The target is an Rx N-terminal domain-containing protein from the grass family, Poaceae.

Target sequence: MDQGMELRGCVCRIKSSALELLSMEEDLVTDLDDDLCDLVRRDLQLKATFLYIDLSRVIAHNECEERREEITLLANDFFYFMDELGDAVASRSVSVVKVCYGNTARALRKVVAAIAPAAAA

Starting minibinder sequence: SKGVNMTKEEREVMEEAERVAKEGDLEEIIKTVRKLKRMLKQSTDPEERKLIIEAARQLIELGFSKL

This is the structural model for those sequences.
């Protein structure tokens, strides 16, 4: 079994999920009633959990200890901002959501860059 | 504006959502929720929007159950 191909499959899924998250800003700042706000927050939670599972697999299968530590720190930063983004959406403040979304997007891009093969950089 | 009437394209997405709710895996759930959210962006009818939100909520909760 080629572990490198399975790892690339996880990376591809992470990149696809990241592209969706990076396109979601307007979904988060639209006029939100209570039902839509709850939907958006639960959707964010599901996507975060899905990413957590795939990222945990990428980290666990990386043989380089320094690389595992780097990806872990970046992932923790991303999940911290995802939690803050959920709270920001609940506040229904457009300006707070945009700031938190920016922080989340920046953290996510760092995660995606870190999981790409170094030769592709 | 017209109760539950949807375009044919919108109906196809709602039918896909019902299929995915019965037999879809997590990736299908996520992709279908994305389609429902895109449809929601274009919808201005409050009753249509409620149906889309309910379908998306059902799939999101099903997604959690499959983790």
């Amino acid at each position: 079994m080629d572990q490198g191909m399975e790892l690339r499959g996880c990376v591809c899924r992470i990149k696809s999920s990241a592209l969706e998250l990076l396109s979601m800003e307007e979904d988060l700042v639209t006029d939100l009633d209570d039902d839509l706000c709850d939907l958006v927050r639960r959707d964010l939670q599901l996507k975060a959990t899905f990413l957590y599972i795939d990222l945990s697999r990428v980290i666990a299968h990386n043989e380089c200890e320094e690389r595992r530590e780097e990806i872990t720190l970046l992932a923790n930063d991303f999940f911290y901002f995802m939690d803050e983004l959920g709270d920001a959406v609940a506040s229904r403040s457009v300006s707070v959501v945009k700031v938190c979304y920016g922080n989340t997007a920046r953290a996510l891009r760092k995660v995606v860059a870190a999981i790409a093969p170094a030769a592709a950089a | 504006s017209k109760g539950v009437n949807m375009t044919k394209e919108e109906r196809e997405v709602m039918e896909e959502a019902e299929r995915v709710a019965k037999e879809g895996d997590l990736e299908e759930i996520i992709k279908t929720v994305r389609k429902l959210k895109r449809m929601l962006k274009q919808s201005t009818d409050p009753e249509e929007r409620k149906l889309i939100i309910e379908a998306a909520r059902q799939l999101i909760e099903l997604g959690f159950s499959k983790l």

All structures and mutational effects described here come from computation, with no experiment behind them.

The first step pairs R57N with F64T, and the result is a large predicted loss. Binder Phe64, on helix 3, lies against the target's Arg42, Gln45 and Leu46, whereas threonine only grazes Leu46. Asn57 gains a hydrogen bond to target Arg42, but binder Ile60 slips off target Leu39. Thinner hydrophobic packing is a plausible cause, and the starting design remains the incumbent.

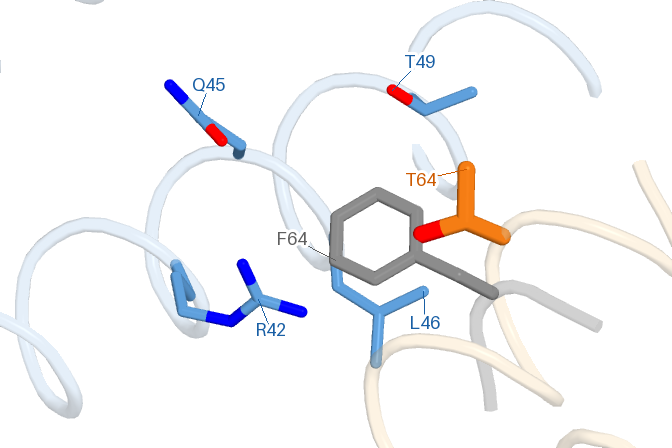
F64T beside target Arg42, Gln45, Leu46 and Thr49, with the old side chain gray, the new one orange and target residues blue. Dashes in these pictures mark polar contacts in a single prediction; the text goes by what most predictions agree on, which may be fewer bonds.

K37Y with F64Q also scores far below the incumbent. On binder helix 2, Tyr37 trades the lysine's salt bridges to target Glu20 and Asp43 for packing against Asp27, Leu36, Leu39 and Val40. Gln64, however, hardly reaches the surface the phenylalanine covered, and binder Glu61 loses its salt bridge to target Arg42. Either mutation could be responsible.

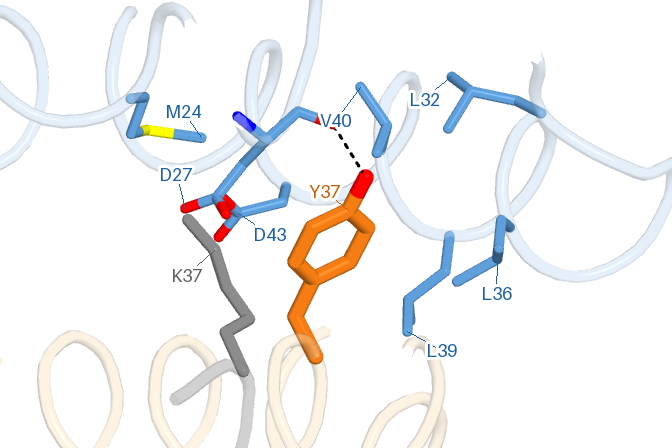
K37Y with target Met24, Asp27, Leu32, Leu36, Leu39, Val40 and Asp43.

Combining K41M and F64L brings a large predicted loss. Methionine cannot form the salt bridge that binder Lys41 makes with target Asp27, and leucine offers less surface than the ring at 64. The variant has no reliable modelled placement, so its contacts cannot be read.

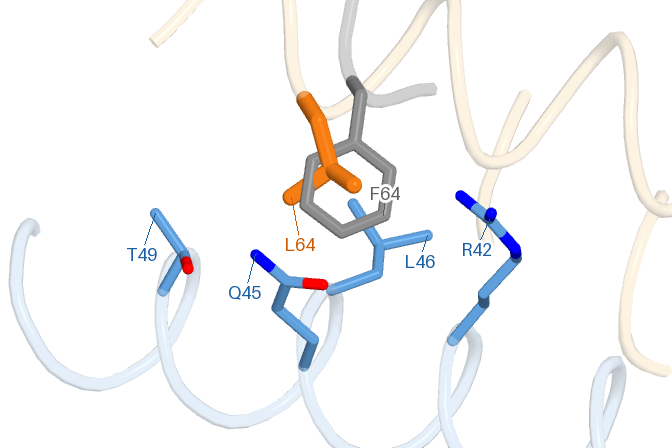
F64L near target Arg42, Gln45, Leu46 and Thr49.

On its own, E27Q scores level with the incumbent and is not kept. Binder Glu27 pairs with target Arg13, while the neutral glutamine finds no stable partner. That salt bridge apparently contributes little.

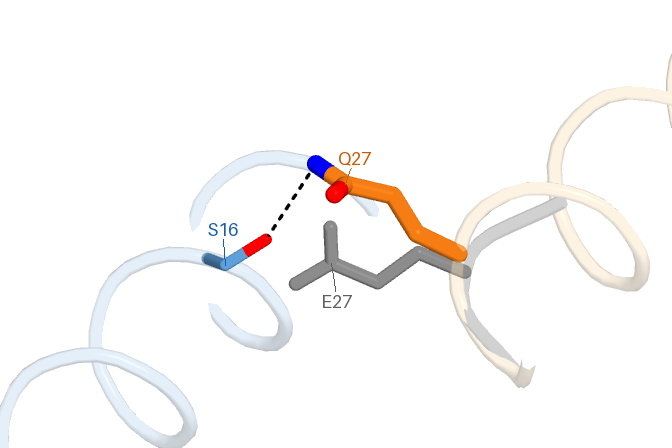
E27Q near target Ser16, with the old binder superposed on the new pose.

The next step, R49F with E61N, falls far below the incumbent. Binder Arg49 only brushes target Leu36, but Glu61 has a salt bridge to Arg42 that asparagine cannot reproduce. No dependable pose emerges to show which mutation matters.

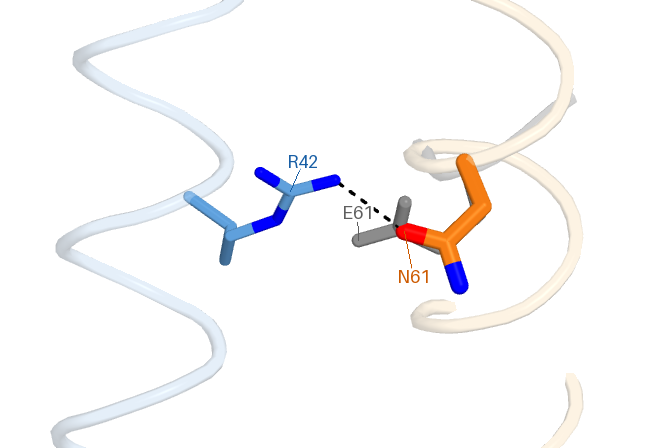
E61N beside target Arg42.

E12A with L67A gives a predicted gain and becomes the incumbent. Binder position 12, on helix 1, has no persistent target contact before or after. At the binder's C-terminus, Leu67 lies on target Thr49 and Ile53, whereas the smaller alanine rests on Phe50. The tail may settle more easily, but the contacts do not clearly explain the gain.

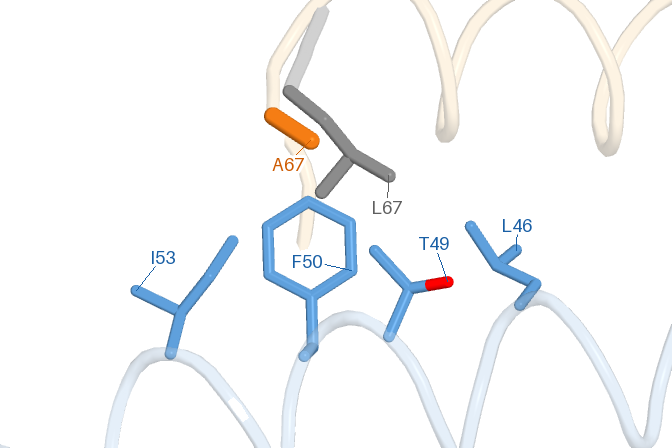
L67A among target Leu46, Thr49, Phe50 and Ile53.

A large predicted loss follows from R34L with I53D. Leucine removes binder Arg34's salt bridge to target Glu20, and aspartate puts a negative charge where binder Ile53 packs against target Asp35. Repulsion between the two acids is a reasonable suspicion, though the pose is too uncertain to confirm it.

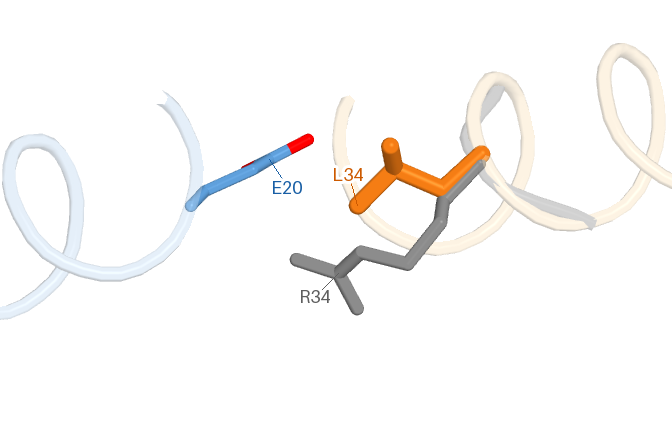
R34L near target Glu20, with the variant superposed on the earlier design's pose.

I60V and E61D together score far below the incumbent. Each shortens a helix 3 side chain by one carbon. Binder Ile60 spans the target's Leu39, Arg42, Asp43 and Leu46, while valine reaches only Arg42 and Leu46. Since Asp61 keeps the salt bridge to Arg42, reduced packing is the more visible suspect, although the two mutations are not separated.

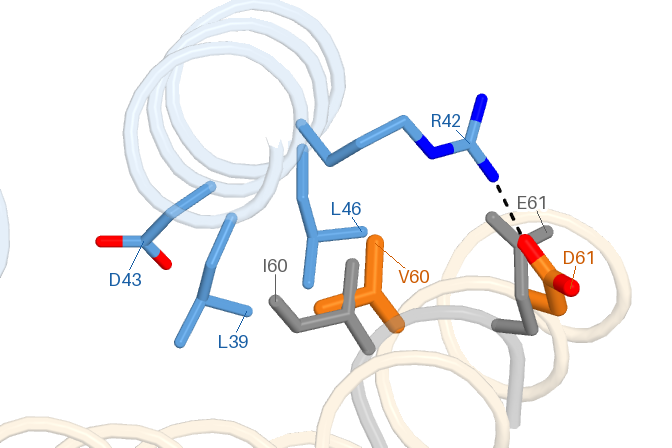
I60V and E61D against target Leu39, Arg42, Asp43 and Leu46.

For G63A with F64Y, the prediction is a large loss. Binder Gly63 sits at the edge of contact with target Leu46 and Phe50, where an added methyl group might crowd the helices, and tyrosine adds a hydroxyl to the neighboring ring. Without a trustworthy pose, that remains conjecture.

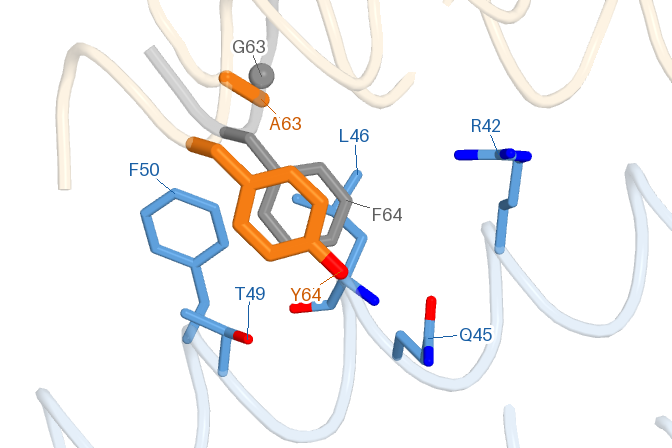
G63A and F64Y near target Arg42, Gln45, Leu46, Thr49 and Phe50.

The step combining L26I and I30Y scores above the incumbent and replaces it. Binder Ile30 only skims target Glu20, whereas Tyr30 packs against Ser17, Glu20, Leu46 and Lys47, reaching across two target helices. A ring with a polar tip seems well suited to this mixed hydrophobic and polar surface. Binder Ile26 keeps the leucine's contact with target Phe50 and adds Leu46, so both mutations may contribute.

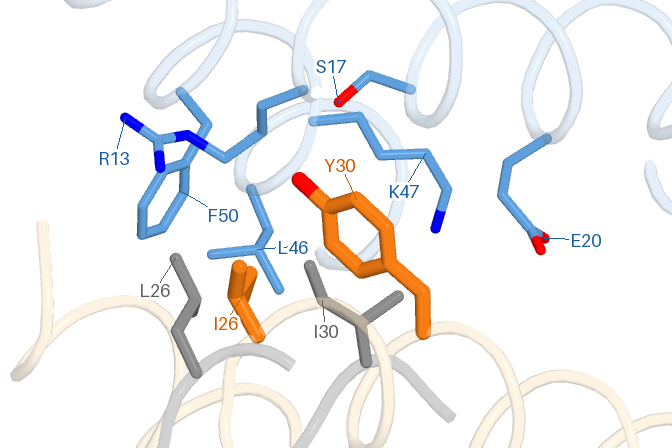
L26I and I30Y with target Arg13, Ser17, Glu20, Leu46, Lys47 and Phe50.

Y30I with K41R produces a large predicted loss. Back at isoleucine, binder position 30 gives up nearly all the tyrosine's packing, and Ile26 leaves target Leu46. Binder Arg41 keeps the salt bridge to target Asp27 but loses the lysine's packing on Asp27, Thr30 and Leu36 and its hydrogen bond to the Glu26 backbone. Both sites lose contact, so the cost may be shared.

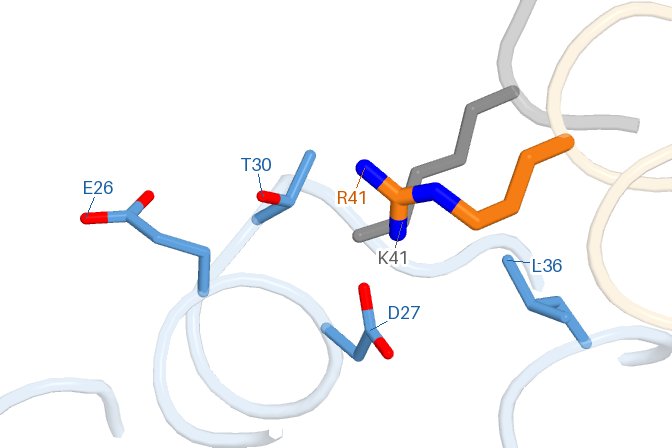
K41R near target Glu26, Asp27, Thr30 and Leu36.

R57Y with F64Y leaves the prediction essentially unchanged, and the incumbent stays. Binder Tyr57 exchanges a salt bridge with target Asp35 for packing on Leu39 and Arg42. Tyr64 covers target Gln45, Leu46 and Thr49 and hydrogen-bonds to the Leu46 backbone. Tyrosine can therefore fit at 64, which casts suspicion on Ala63 in the earlier pair, though the background differs.

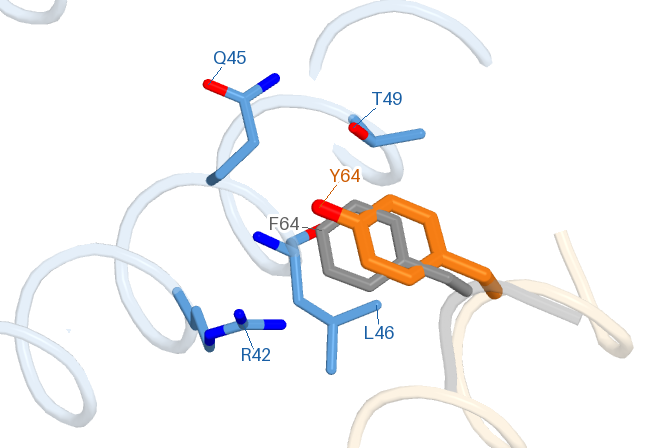
F64Y against target Arg42, Gln45, Leu46 and Thr49.

Tried on the present incumbent, E27Q again scores about even and is set aside. Binder Gln27 forms a hydrogen bond with target Ser16, which the glutamate only approaches, while binder Tyr30 loses its packing on Ser17 and Glu20. Charge at 27 seems to matter little.

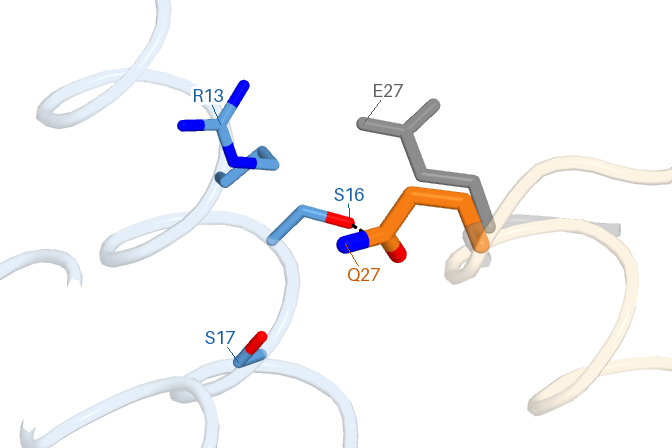
E27Q near target Arg13, Ser16 and Ser17.

K37H alone yields a predicted gain and is carried forward. Binder Lys37 makes salt bridges with target Asp27 and Asp43, whereas histidine packs against Leu36, Leu39, Val40 and Asp43. A compact, polar ring probably suits this hydrophobic patch with its acidic rim better than a flexible charged chain does. Nearby, binder Arg34 gains hydrogen bonds to target Ser23, and Lys41 gives up its salt bridge to Asp27.

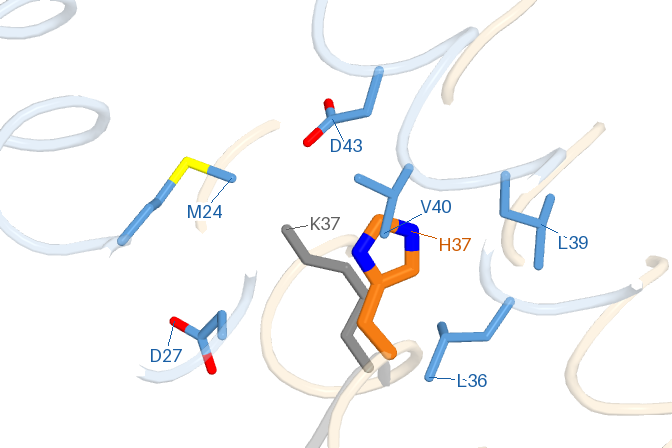
K37H among target Met24, Asp27, Leu36, Leu39, Val40 and Asp43.

With K41S, the design scores below the incumbent. Binder Lys41 now hydrogen-bonds to target Thr30 and lays its long chain against Thr30 and Leu36, while serine scarcely reaches Asp31 and Leu36. The lysine has no salt bridge here, so its value probably lies in its reach and fit against this loop and the adjoining helix.

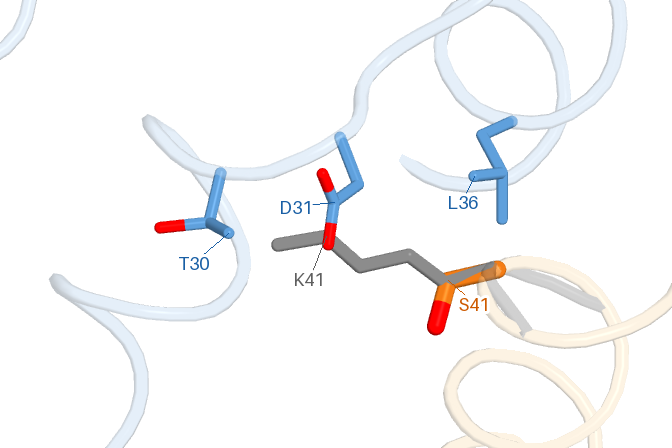
K41S near target Thr30, Asp31 and Leu36.

I60L makes no appreciable predicted difference, and the isoleucine stays. Binder Leu60 retains contact with target Arg42 and Asp43 but lets go of Leu46. Keeping the side chain's size may matter more than its exact branching.

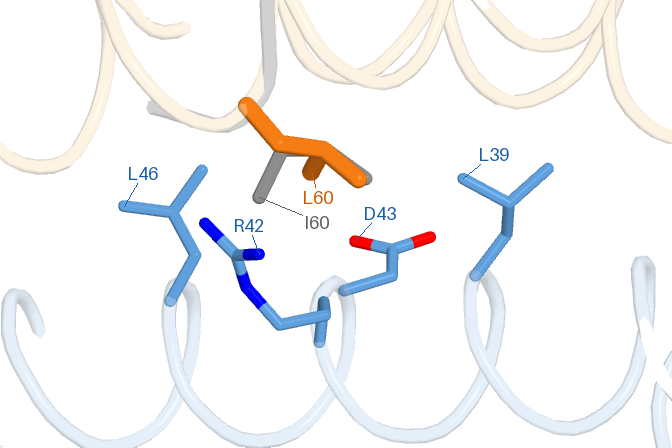
I60L beside target Leu39, Arg42, Asp43 and Leu46.

Y30F with E61N comes out as a predicted loss. Without the hydroxyl, binder Phe30 keeps target Leu46 and Lys47 and adds Phe50, but leaves Ser17 and Glu20. Binder Asn61 reduces the salt bridge with target Arg42 to a hydrogen bond, and Ile60 loses Leu46. Either weakened polar interaction could account for the drop.

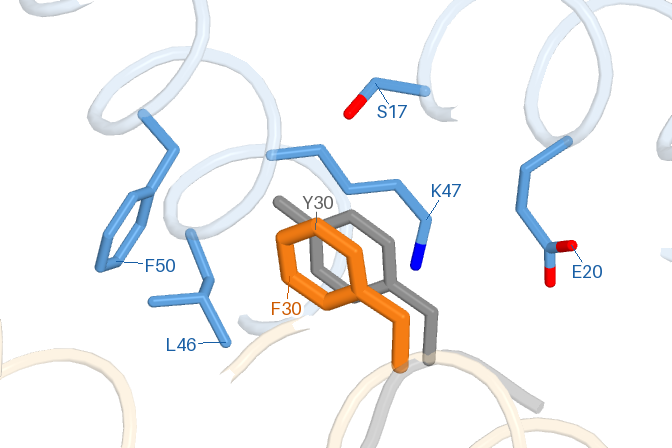
Y30F with target Ser17, Glu20, Leu46, Lys47 and Phe50.

R34M with K66R scores on a par with the incumbent and is not adopted. Binder Arg34 has salt bridges to target Glu20 and Asp27 and hydrogen bonds to Ser23, and methionine substitutes packing on Met24 and Asp27. Binder His37 also loses most of its packing, while position 66 stays at the fringe of target Phe50. The new hydrophobic contact may compensate, but the contacts do not fully explain the even result.

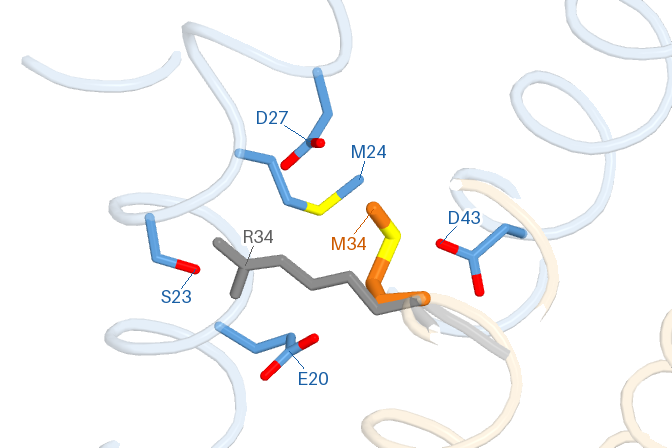
R34M near target Glu20, Ser23, Met24, Asp27 and Asp43.

The best design overall carries E12A, L26I, I30Y, K37H and L67A. It scores far above the start, and its interface is predicted with confidence.

Final sequence: SKGVNMTKEERAVMEEAERVAKEGDIEEIYKTVRKLHRMLKQSTDPEERKLIIEAARQLIELGFSKA

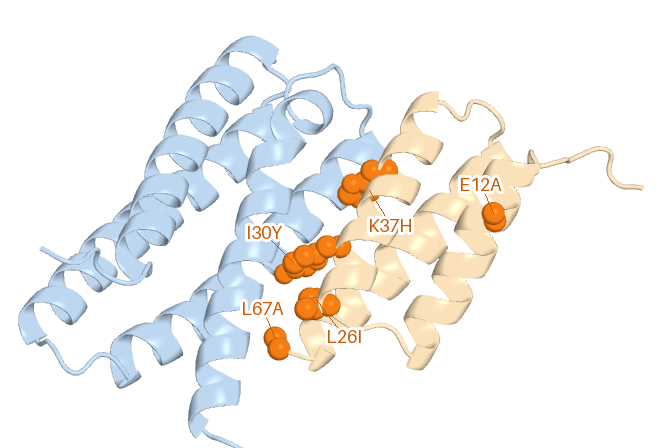
The final complex, with the target pale blue, the binder pale orange and side chains that differ from the start as orange spheres.

For this target, the predictions favor a binder whose helices 2 and 3 cover the hydrophobic stripe of target Leu36, Leu39, Val40, Leu46 and Phe50 while meeting its polar borders. On binder helix 2, that means an aliphatic side chain at 26, tyrosine at 30 reaching toward target Ser17 and Glu20, histidine at 37 on the hydrophobic patch, and lysine at 41 against target Thr30. Binder position 27 accepts glutamate or glutamine, and 34 appears to accept arginine or methionine.

On binder helix 3, the favored pattern is isoleucine at 53, isoleucine or leucine at 60, glutamate at 61 facing target Arg42, and an aromatic ring at 64 over target Gln45 and Leu46, with alanine sufficient at 67. The predictions argue against shortening binder Lys41. From paired mutations, and so with less certainty, they also disfavor smaller side chains at binder positions 30, 60 and 64, loss of the charge at 61, an acid at 53 and added bulk at Gly63. Salt bridges often prove exchangeable in these models, and close packing appears the better guide.